# Nanobody changes against a DUF1311 domain-containing protein

The target was a DUF1311 domain-containing protein from Cyanobacteriota.

Target sequence: MKALLLMLLLPVMPAKAEQPDIKCPGNNTVEMRWCASKSLDESKAALEKKLSPETLKQWREATMEVCSAAYRPYLQGTIYPQLVVGCDDRLNRVLLKELKGLAE

Starting nanobody, numbered sequentially: EVQLVESGGGLVQPGGSLRLSCAASGFTIRWYYMSWVRQAPGKGLEWIGRIDYYGFALYNPSLESLVTISRDNSKNTLYLQMNSLRAEDTATYYCARSSKASTFGNVDGLDYWGQGTTVTVSS

In silico complex, binder last:
């Protein structure tokens, strides 16, 4: 049965990739980008526990627009990626402080 | 219905280049971390990298010099550019969507996967 074979298409096992040996907050632009992204992943994960997917999407839309605007003068610089990612992360952490009283 | 469809695979000579596409439907890729993962024949999955909401990619360090991830939000499409291909890059290449924050360099939390597109590097 072709349909039954398609229903047995399971997700593959999670893959692990070699992670860089970077000490945060980093000593150069490459390391700072990695560290900023890791910090954002952490604050995003924390928000996902407190907010609905719809509310989180609206928050991400707003913070992305604000952070891009705030750091537009640095758009052509090598530091720009970690600046906008850092902005997003800091705003997430402010929101997390306001959400302390919410159940997980 | 969420779907991811990879395309652009095929036979390529060593030293060649190839651009893979991942067409997404049922959701807007702009708002998700999107990843590329590959599996060589008889091997486990290898995470290639991901692209964030700002369009910045982070890569597996072992592949960083060979690959570039990009997207076109207006076409709801994710791309993987591969250069200087070698026989060991022969694999099935998958795109996937993150539904949760993931550990850096890890594929945990990838909830939807494409069917994959096969790249064969041989002379």
């Amino acid at each position: 049965m072709k349909a039954l074979l398609l229903m047995l298409l399971l997700p593959v096992m999670p893959a692990k990739a070699e992670q860089p040996d970077i000490k945060c907050p980093g000593n150069n632009t490459v390391e700072m980008r990695w560290c900023a992204s890791k910090s954002l992943d952490e604050s995003k994960a924390a928000l996902e526990k407190k907010l609905s997917p719809e509310t989180l999407k609206q928050w991400r839309e707003a913070t992305m627009e604000v952070c891009s605007a705030a750091y537009r003068p640095y758009l052509q610089g090598t530091i720009y990626p970690q600046l906008v990612v850092g902005c997003d992360d800091r705003l997430n952490r402010v929101l997390l402080k306001e959400l302390k009283g919410l159940a997980e | 219905e969420v779907q991811l469809v990879e395309s652009g695979g095929g036979l390529v000579q060593p030293g060649g280049s190839l651009r893979l596409s991942c067409a997404a439907s049922g959701f807007t890729i702009r708002w998700y971390y999107m990843s590329w993962v590959r599996q060589a024949p008889g091997k486990g999955l290898e995470w290639i990298g991901r692209i964030d909401y700002y369009g910045f990619a982070l890569y597996n360090p072992s592949l960083e010099s060979l690959v570039t991830i990009s997207r076109d939000n207006s076409k709801n499409t994710l791309y993987l550019q591969m250069n200087s291909l070698r026989a060991e890059d022969t694999a099935t290449y998958y795109c996937a969507r993150s539904s949760k924050a993931s550990t850096f360099g890890n594929v945990d939390g990838l909830d939807y996967w494409g069917q994959g597109t096969t790249v064969t590097v041989s002379s």

All structures and binding changes here were computed predictions, not measurements.

## CDR2 and CDR1 along the target helices

The first variant combined Y54->S and Y59->N in the binder's CDR2. Y54 had rested against target M64 and V84 and hydrogen-bonded to D88, while Y59 grazed target W34. Predicted binding was weaker. No reliable pose emerged, though losing the well-connected Y54 seemed the likelier cause.

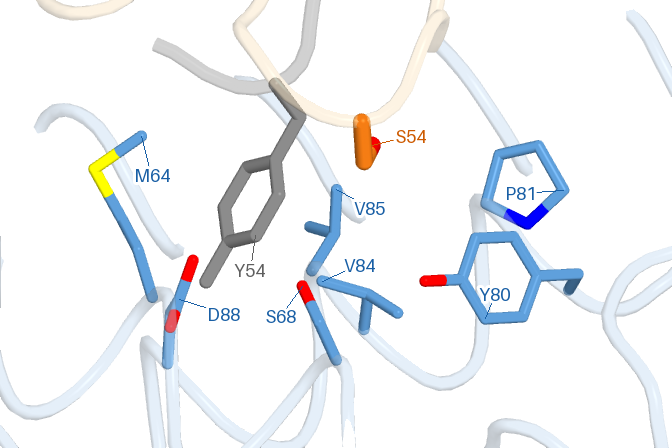
Binder Y54->S near target M64, V84 and D88, with the old side chain gray, the new one orange and target residues blue. Only one of the repeated predictions is pictured each time, with dashes for its possible hydrogen bonds; the text goes by what most predictions agree on, which may be fewer bonds.

Again from the starting design, Y54->P replaced the same tyrosine, while T103->G altered a CDR3 residue with no lasting target contact. The pair was predicted to be harmful. The binder could not be placed reliably, perhaps because proline lacks the aromatic ring and hydroxyl.

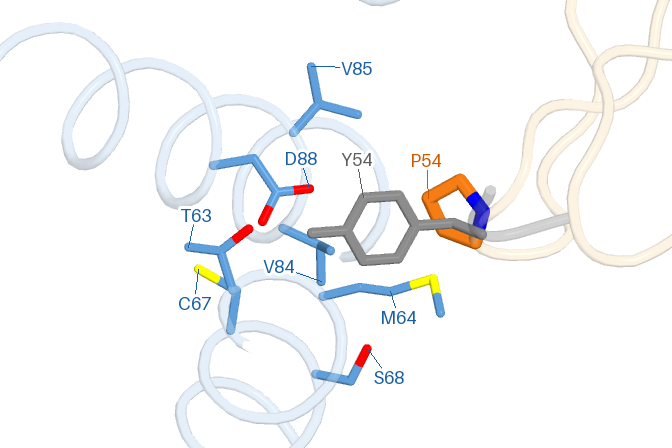
Binder Y54->P beside target M64, V84 and D88.

Y54->F removed that tyrosine's hydroxyl, and A101->N changed a CDR3 residue that lay against target K44 and made a backbone hydrogen bond to E48. The modelled interface deteriorated, leaving no dependable pose. The bond to target D88 may have mattered, but the CDR3 change could also have been responsible.

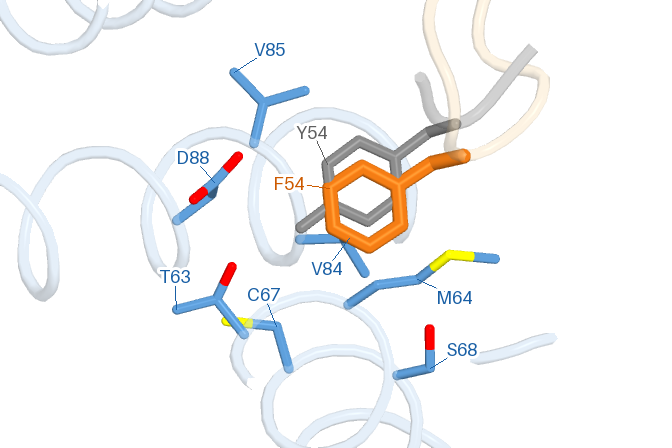
Binder Y54->F near target M64, V84 and D88.

In CDR1, W31->Q came with Y33->E. W31 had contacted target E61 and M64, with a backbone hydrogen bond to R60, and Y33 had brushed target L40, D41 and K44. Predicted binding was about unchanged, and neither was kept. Q31 only skimmed target K57, while E33 formed a salt bridge with target K44, possibly offset by repulsion from nearby D41.

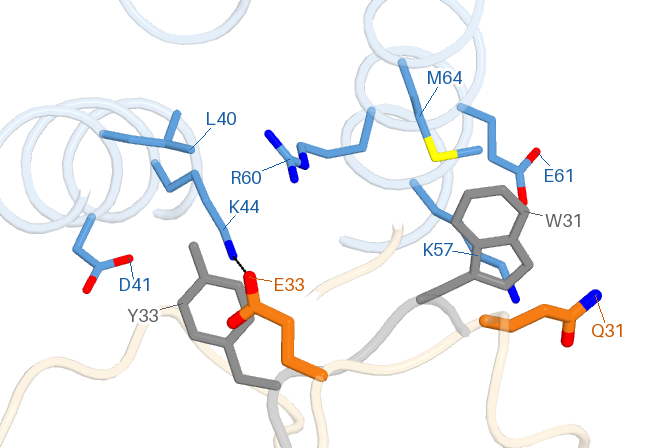
Binder W31->Q and Y33->E with target D41, K44, K57 and R60.

The next variant paired Y53->R with Y59->V in CDR2. Y53 had packed against and hydrogen-bonded to target K44 and R60, whereas Y59 just reached target W34. The pair was predicted to be harmless but was not adopted. V59 made no lasting contact. R53 lay against target R60 and M64 and formed a salt bridge with D88, a gain that R60's like charge may have cancelled.

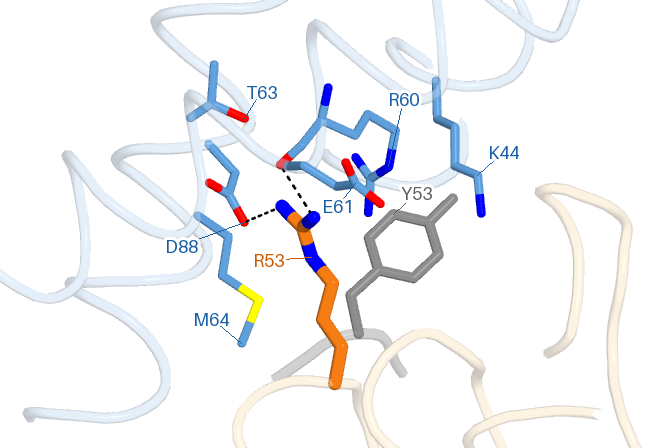
Binder Y53->R among target K44, R60, M64 and D88.

W31->D alone replaced the CDR1 tryptophan lying against target E61 and M64. Predicted binding was much stronger, and this became the working design. D31 formed a salt bridge with target K57, despite sitting near the acidic E61. Binder W47 and F56 gained packing against target W34 and V85, respectively. A small acid probably suited the target's basic K57/R60 patch better than a bulky ring.

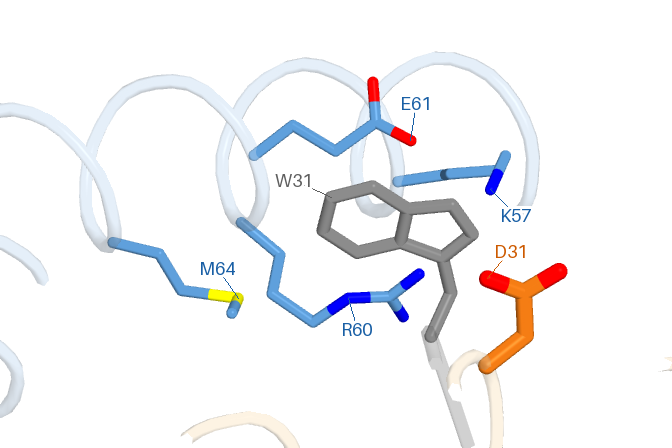
Binder W31->D near target K57, R60, E61 and M64.

## CDR2 and CDR3 around target W34 and K44

L58->I reshaped a CDR2 side chain that rested on target R33 and W34. The modelled interface held steady, and leucine stayed. I58 kept both contacts and added target S37, suggesting that either hydrophobic shape fitted.

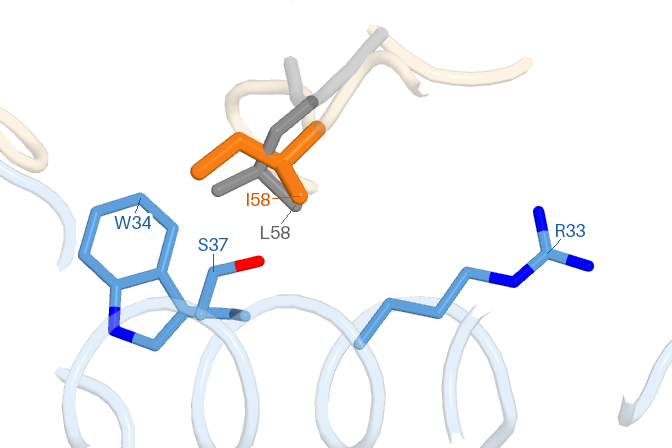
Binder L58->I against target R33, W34 and S37.

L58->E put an acid at the same spot beside target R33 and W34. This was expected to reduce affinity sharply, and no reliable pose remained. Despite the nearby arginine, the site apparently needed nonpolar packing.

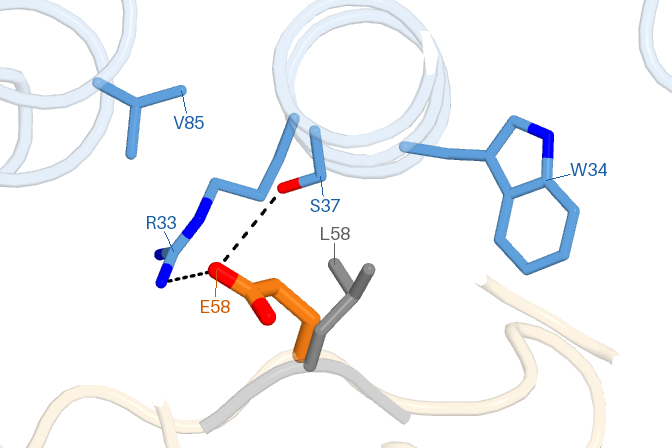
Binder L58->E near target R33, W34, S37 and V85.

In CDR3, S102->T accompanied F104->V. S102 had grazed target D41, while F104 contacted target W34, S37 and K38 and made a backbone hydrogen bond to Q19. The modelled interface improved, and both joined the working design. T102 remained peripheral, whereas V104 kept the packing and made its backbone bond to target D41 instead. The smaller side chain may have seated the loop better, although neither change was tested alone.

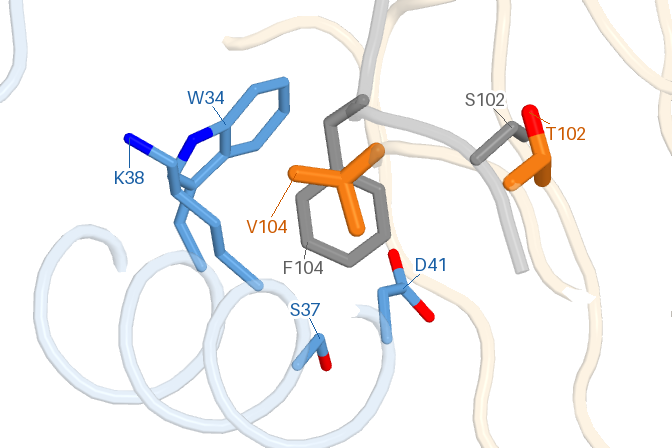
Binder F104->V and S102->T along target W34, S37, K38 and D41.

Y33->D and A101->W came next. Y33 had lightly touched target L40, D41 and K44, and A101 sat against target K44 and A45, with a backbone bond to E48. The pair was predicted to weaken binding and was dropped. D33 formed a salt bridge with target K44 but approached the like charge of D41. W101 contacted only target E48, so it may have been too bulky for alanine's niche.

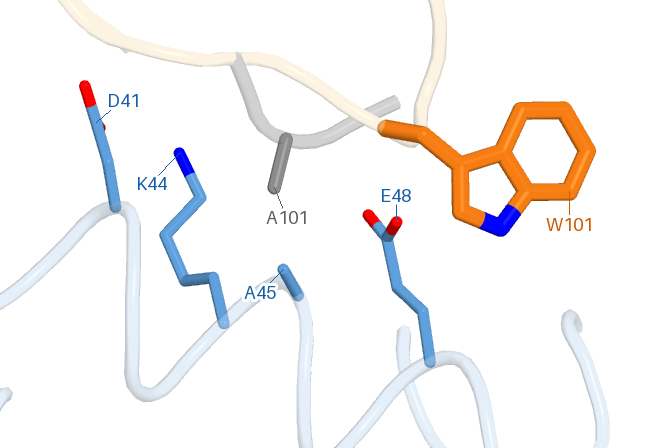
Binder A101->W beside target K44, A45 and E48.

Another variant joined Y53->W to the reversal V104->F. Y53 had hydrogen-bonded to target K44 and leaned on R60 and M64, while V104 lay along target W34, S37 and K38. Predicted binding was far weaker, so neither stayed. Both new rings still packed, but W53 lacked the hydrogen bond to target K44 and F104 lacked valine's backbone bond to target D41. Either loss could have contributed.

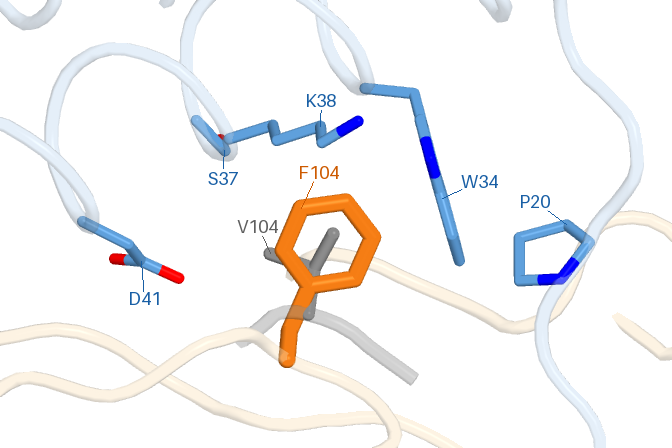
Binder V104->F with target W34, S37, K38 and D41.

## CDR3 by the target's N-terminal loop, and the CDR2 tyrosines

V107->Y enlarged a CDR3 residue that skimmed target A15, K16 and A17. It was predicted to be harmful and was set aside. Y107 packed against target A17, while the hydrogen bond to target K44 passed from binder Y53 to Y33. These contacts did not clearly explain the decline.

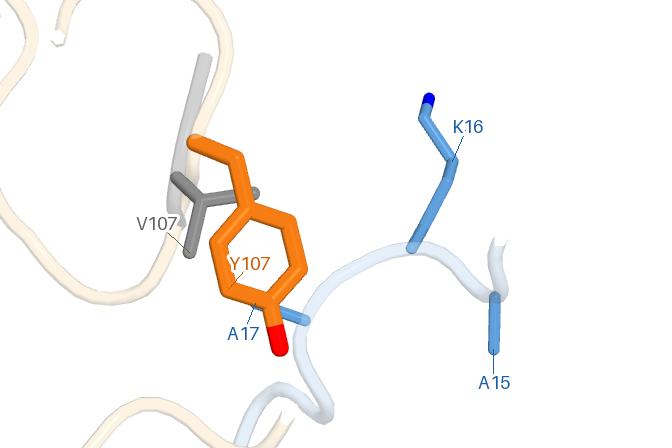
Binder V107->Y next to target A15, K16 and A17.

Y54->L changed only the CDR2 tyrosine that touched target M64 and V84 and hydrogen-bonded to D88. The modelled interface deteriorated severely, with no trustworthy pose, and tyrosine stayed. Hydrophobicity alone seemed insufficient here, consistent with the earlier replacements.

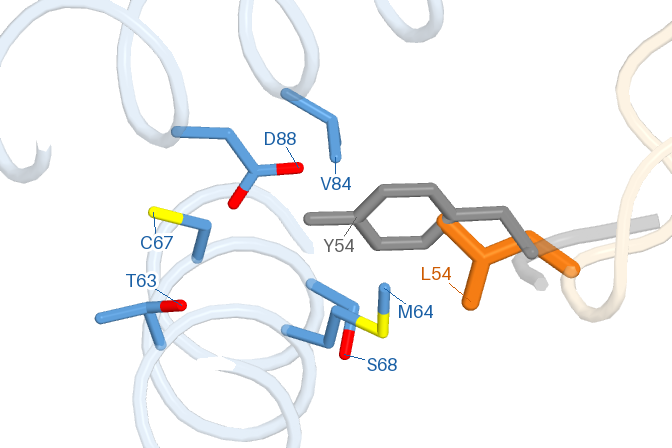
Binder Y54->L among target M64, V84 and D88.

Y53->V with Y54->N replaced both tyrosines, which together spanned target K44, R60, M64, V84 and D88. This was expected to reduce affinity greatly and was discarded. The binder had no reliable placement, plausibly because two short side chains could not cover that surface.

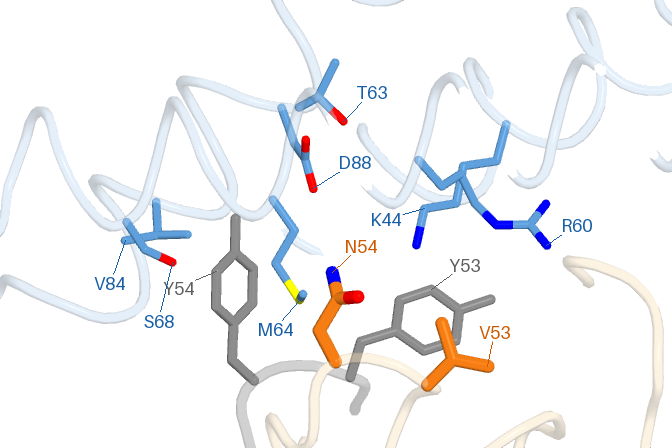
Binder Y53->V and Y54->N near target K44, R60, M64 and D88.

## The CDR3 flanks and the patch around target R60

G105->Q and Y112->W altered CDR3 residues with only glancing contacts, G105 to target A17, Q19 and W34, and Y112 to target A3. Predicted binding was much weaker, and both were dropped. Q105 pressed against target W34, and W112 had no stable partner. Binder V104 lost its contact with target S37 and its bond to D41, suggesting that glutamine crowded its neighbour.

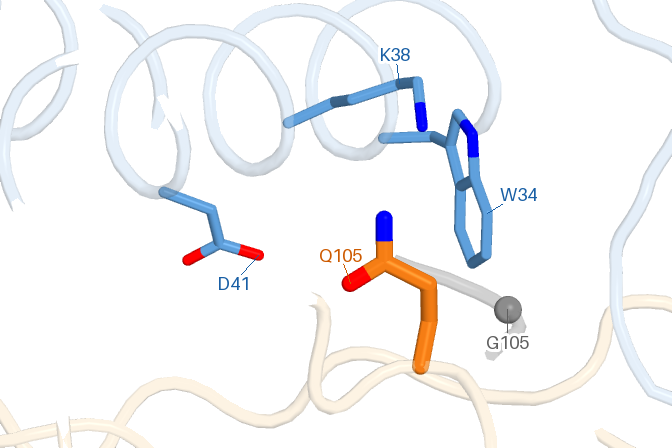
Binder G105->Q beside target W34, K38 and D41.

G105->A added a methyl group at that same glycine, alongside L110->V at a CDR3 position without steady target contact. The pair was predicted to be harmless, leaving the working design as it was. A105 made a backbone-to-backbone hydrogen bond with target A17, and V110 stayed unengaged. There was apparently room for a small side chain at binder position 105.

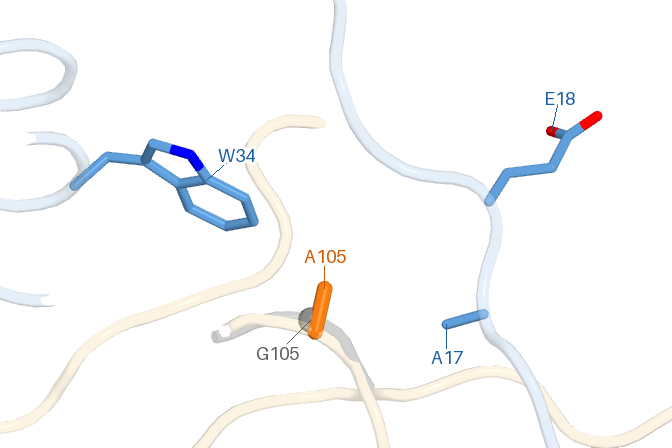
Binder G105->A near target A17, E18 and W34.

Also in CDR3, K100->L and N106->S replaced residues that touched target E48 and K16, respectively. They were expected to enhance affinity and were carried forward. L100 still met target E48, while S106 merely brushed target Q19. The pose shifted: binder L45 reached target P14, binder A57 gained a backbone hydrogen bond to target R33, and binder A101 lost its contacts. The benefit may have come from this reseating, which could not be assigned to either change alone.

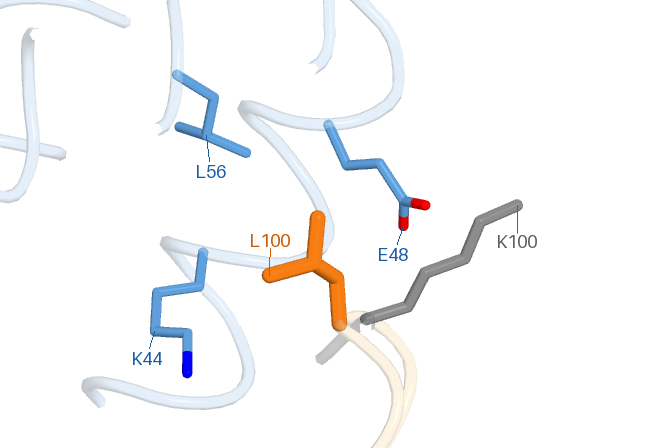
Binder K100->L with target K44, E48 and L56.

D31->H was combined with Y53->W. By then, D31 had a salt bridge and a backbone hydrogen bond to target R60, while Y53 hydrogen-bonded to target K44 and lay against K44, R60 and M64. The pair was predicted to weaken binding greatly and was rejected. H31 kept only the backbone bond, and W53 lost target K44. Giving up these polar interactions probably contributed.

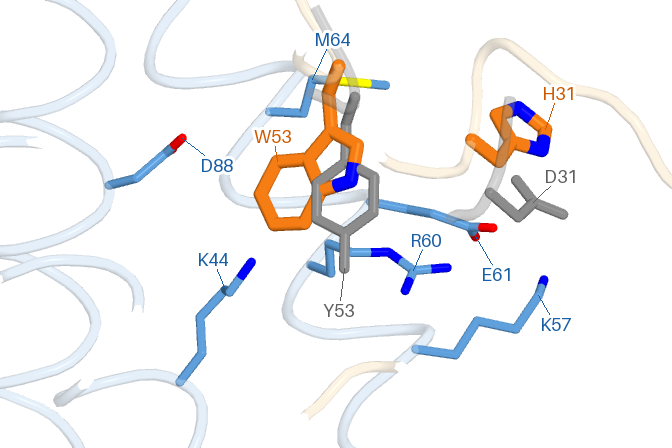
Binder Y53->W and D31->H among target K44, R60, E61 and M64.

## What this target wants from a binder

The best design overall carried W31->D, K100->L, S102->T, F104->V and N106->S. Its interface was confidently modelled, and its predicted binding was far stronger than at the start.

Final sequence: EVQLVESGGGLVQPGGSLRLSCAASGFTIRDYYMSWVRQAPGKGLEWIGRIDYYGFALYNPSLESLVTISRDNSKNTLYLQMNSLRAEDTATYYCARSSLATTVGSVDGLDYWGQGTTVTVSS

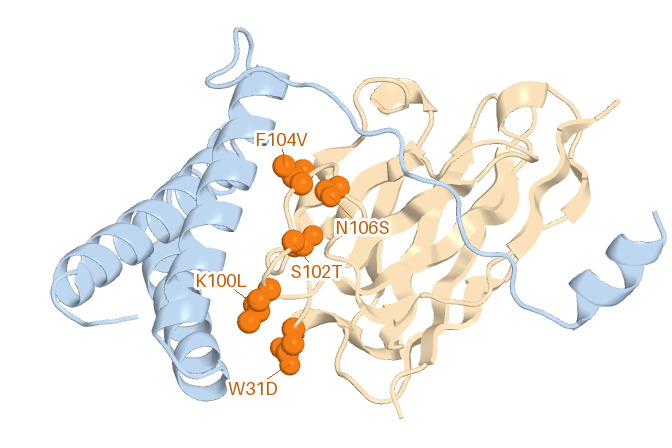
The final complex, with the target pale blue, the binder pale orange and side chains that differ from the start as orange spheres.

The predictions favored an aromatic CDR2 core: binder Y53 against target K44, R60 and M64, binder Y54 against target M64, V84 and D88, and the unvaried binder F56 on target Y80, P81 and V84. Binder R50, also unvaried, supplied a salt bridge to target D41.

Around that core, they favored aspartate at binder position 31 facing target K57 and R60, and leucine or isoleucine at binder 58 on target R33 and W34. In CDR3, they preferred V104 together with T102, L100 together with S106, and glycine or alanine at 105.

They disfavored every tested replacement of binder Y54, an acid at 58 and tyrosine at 107. Tryptophan at binder 53 or 101 and glutamine at 105 also looked worth avoiding, although those appeared only in paired changes.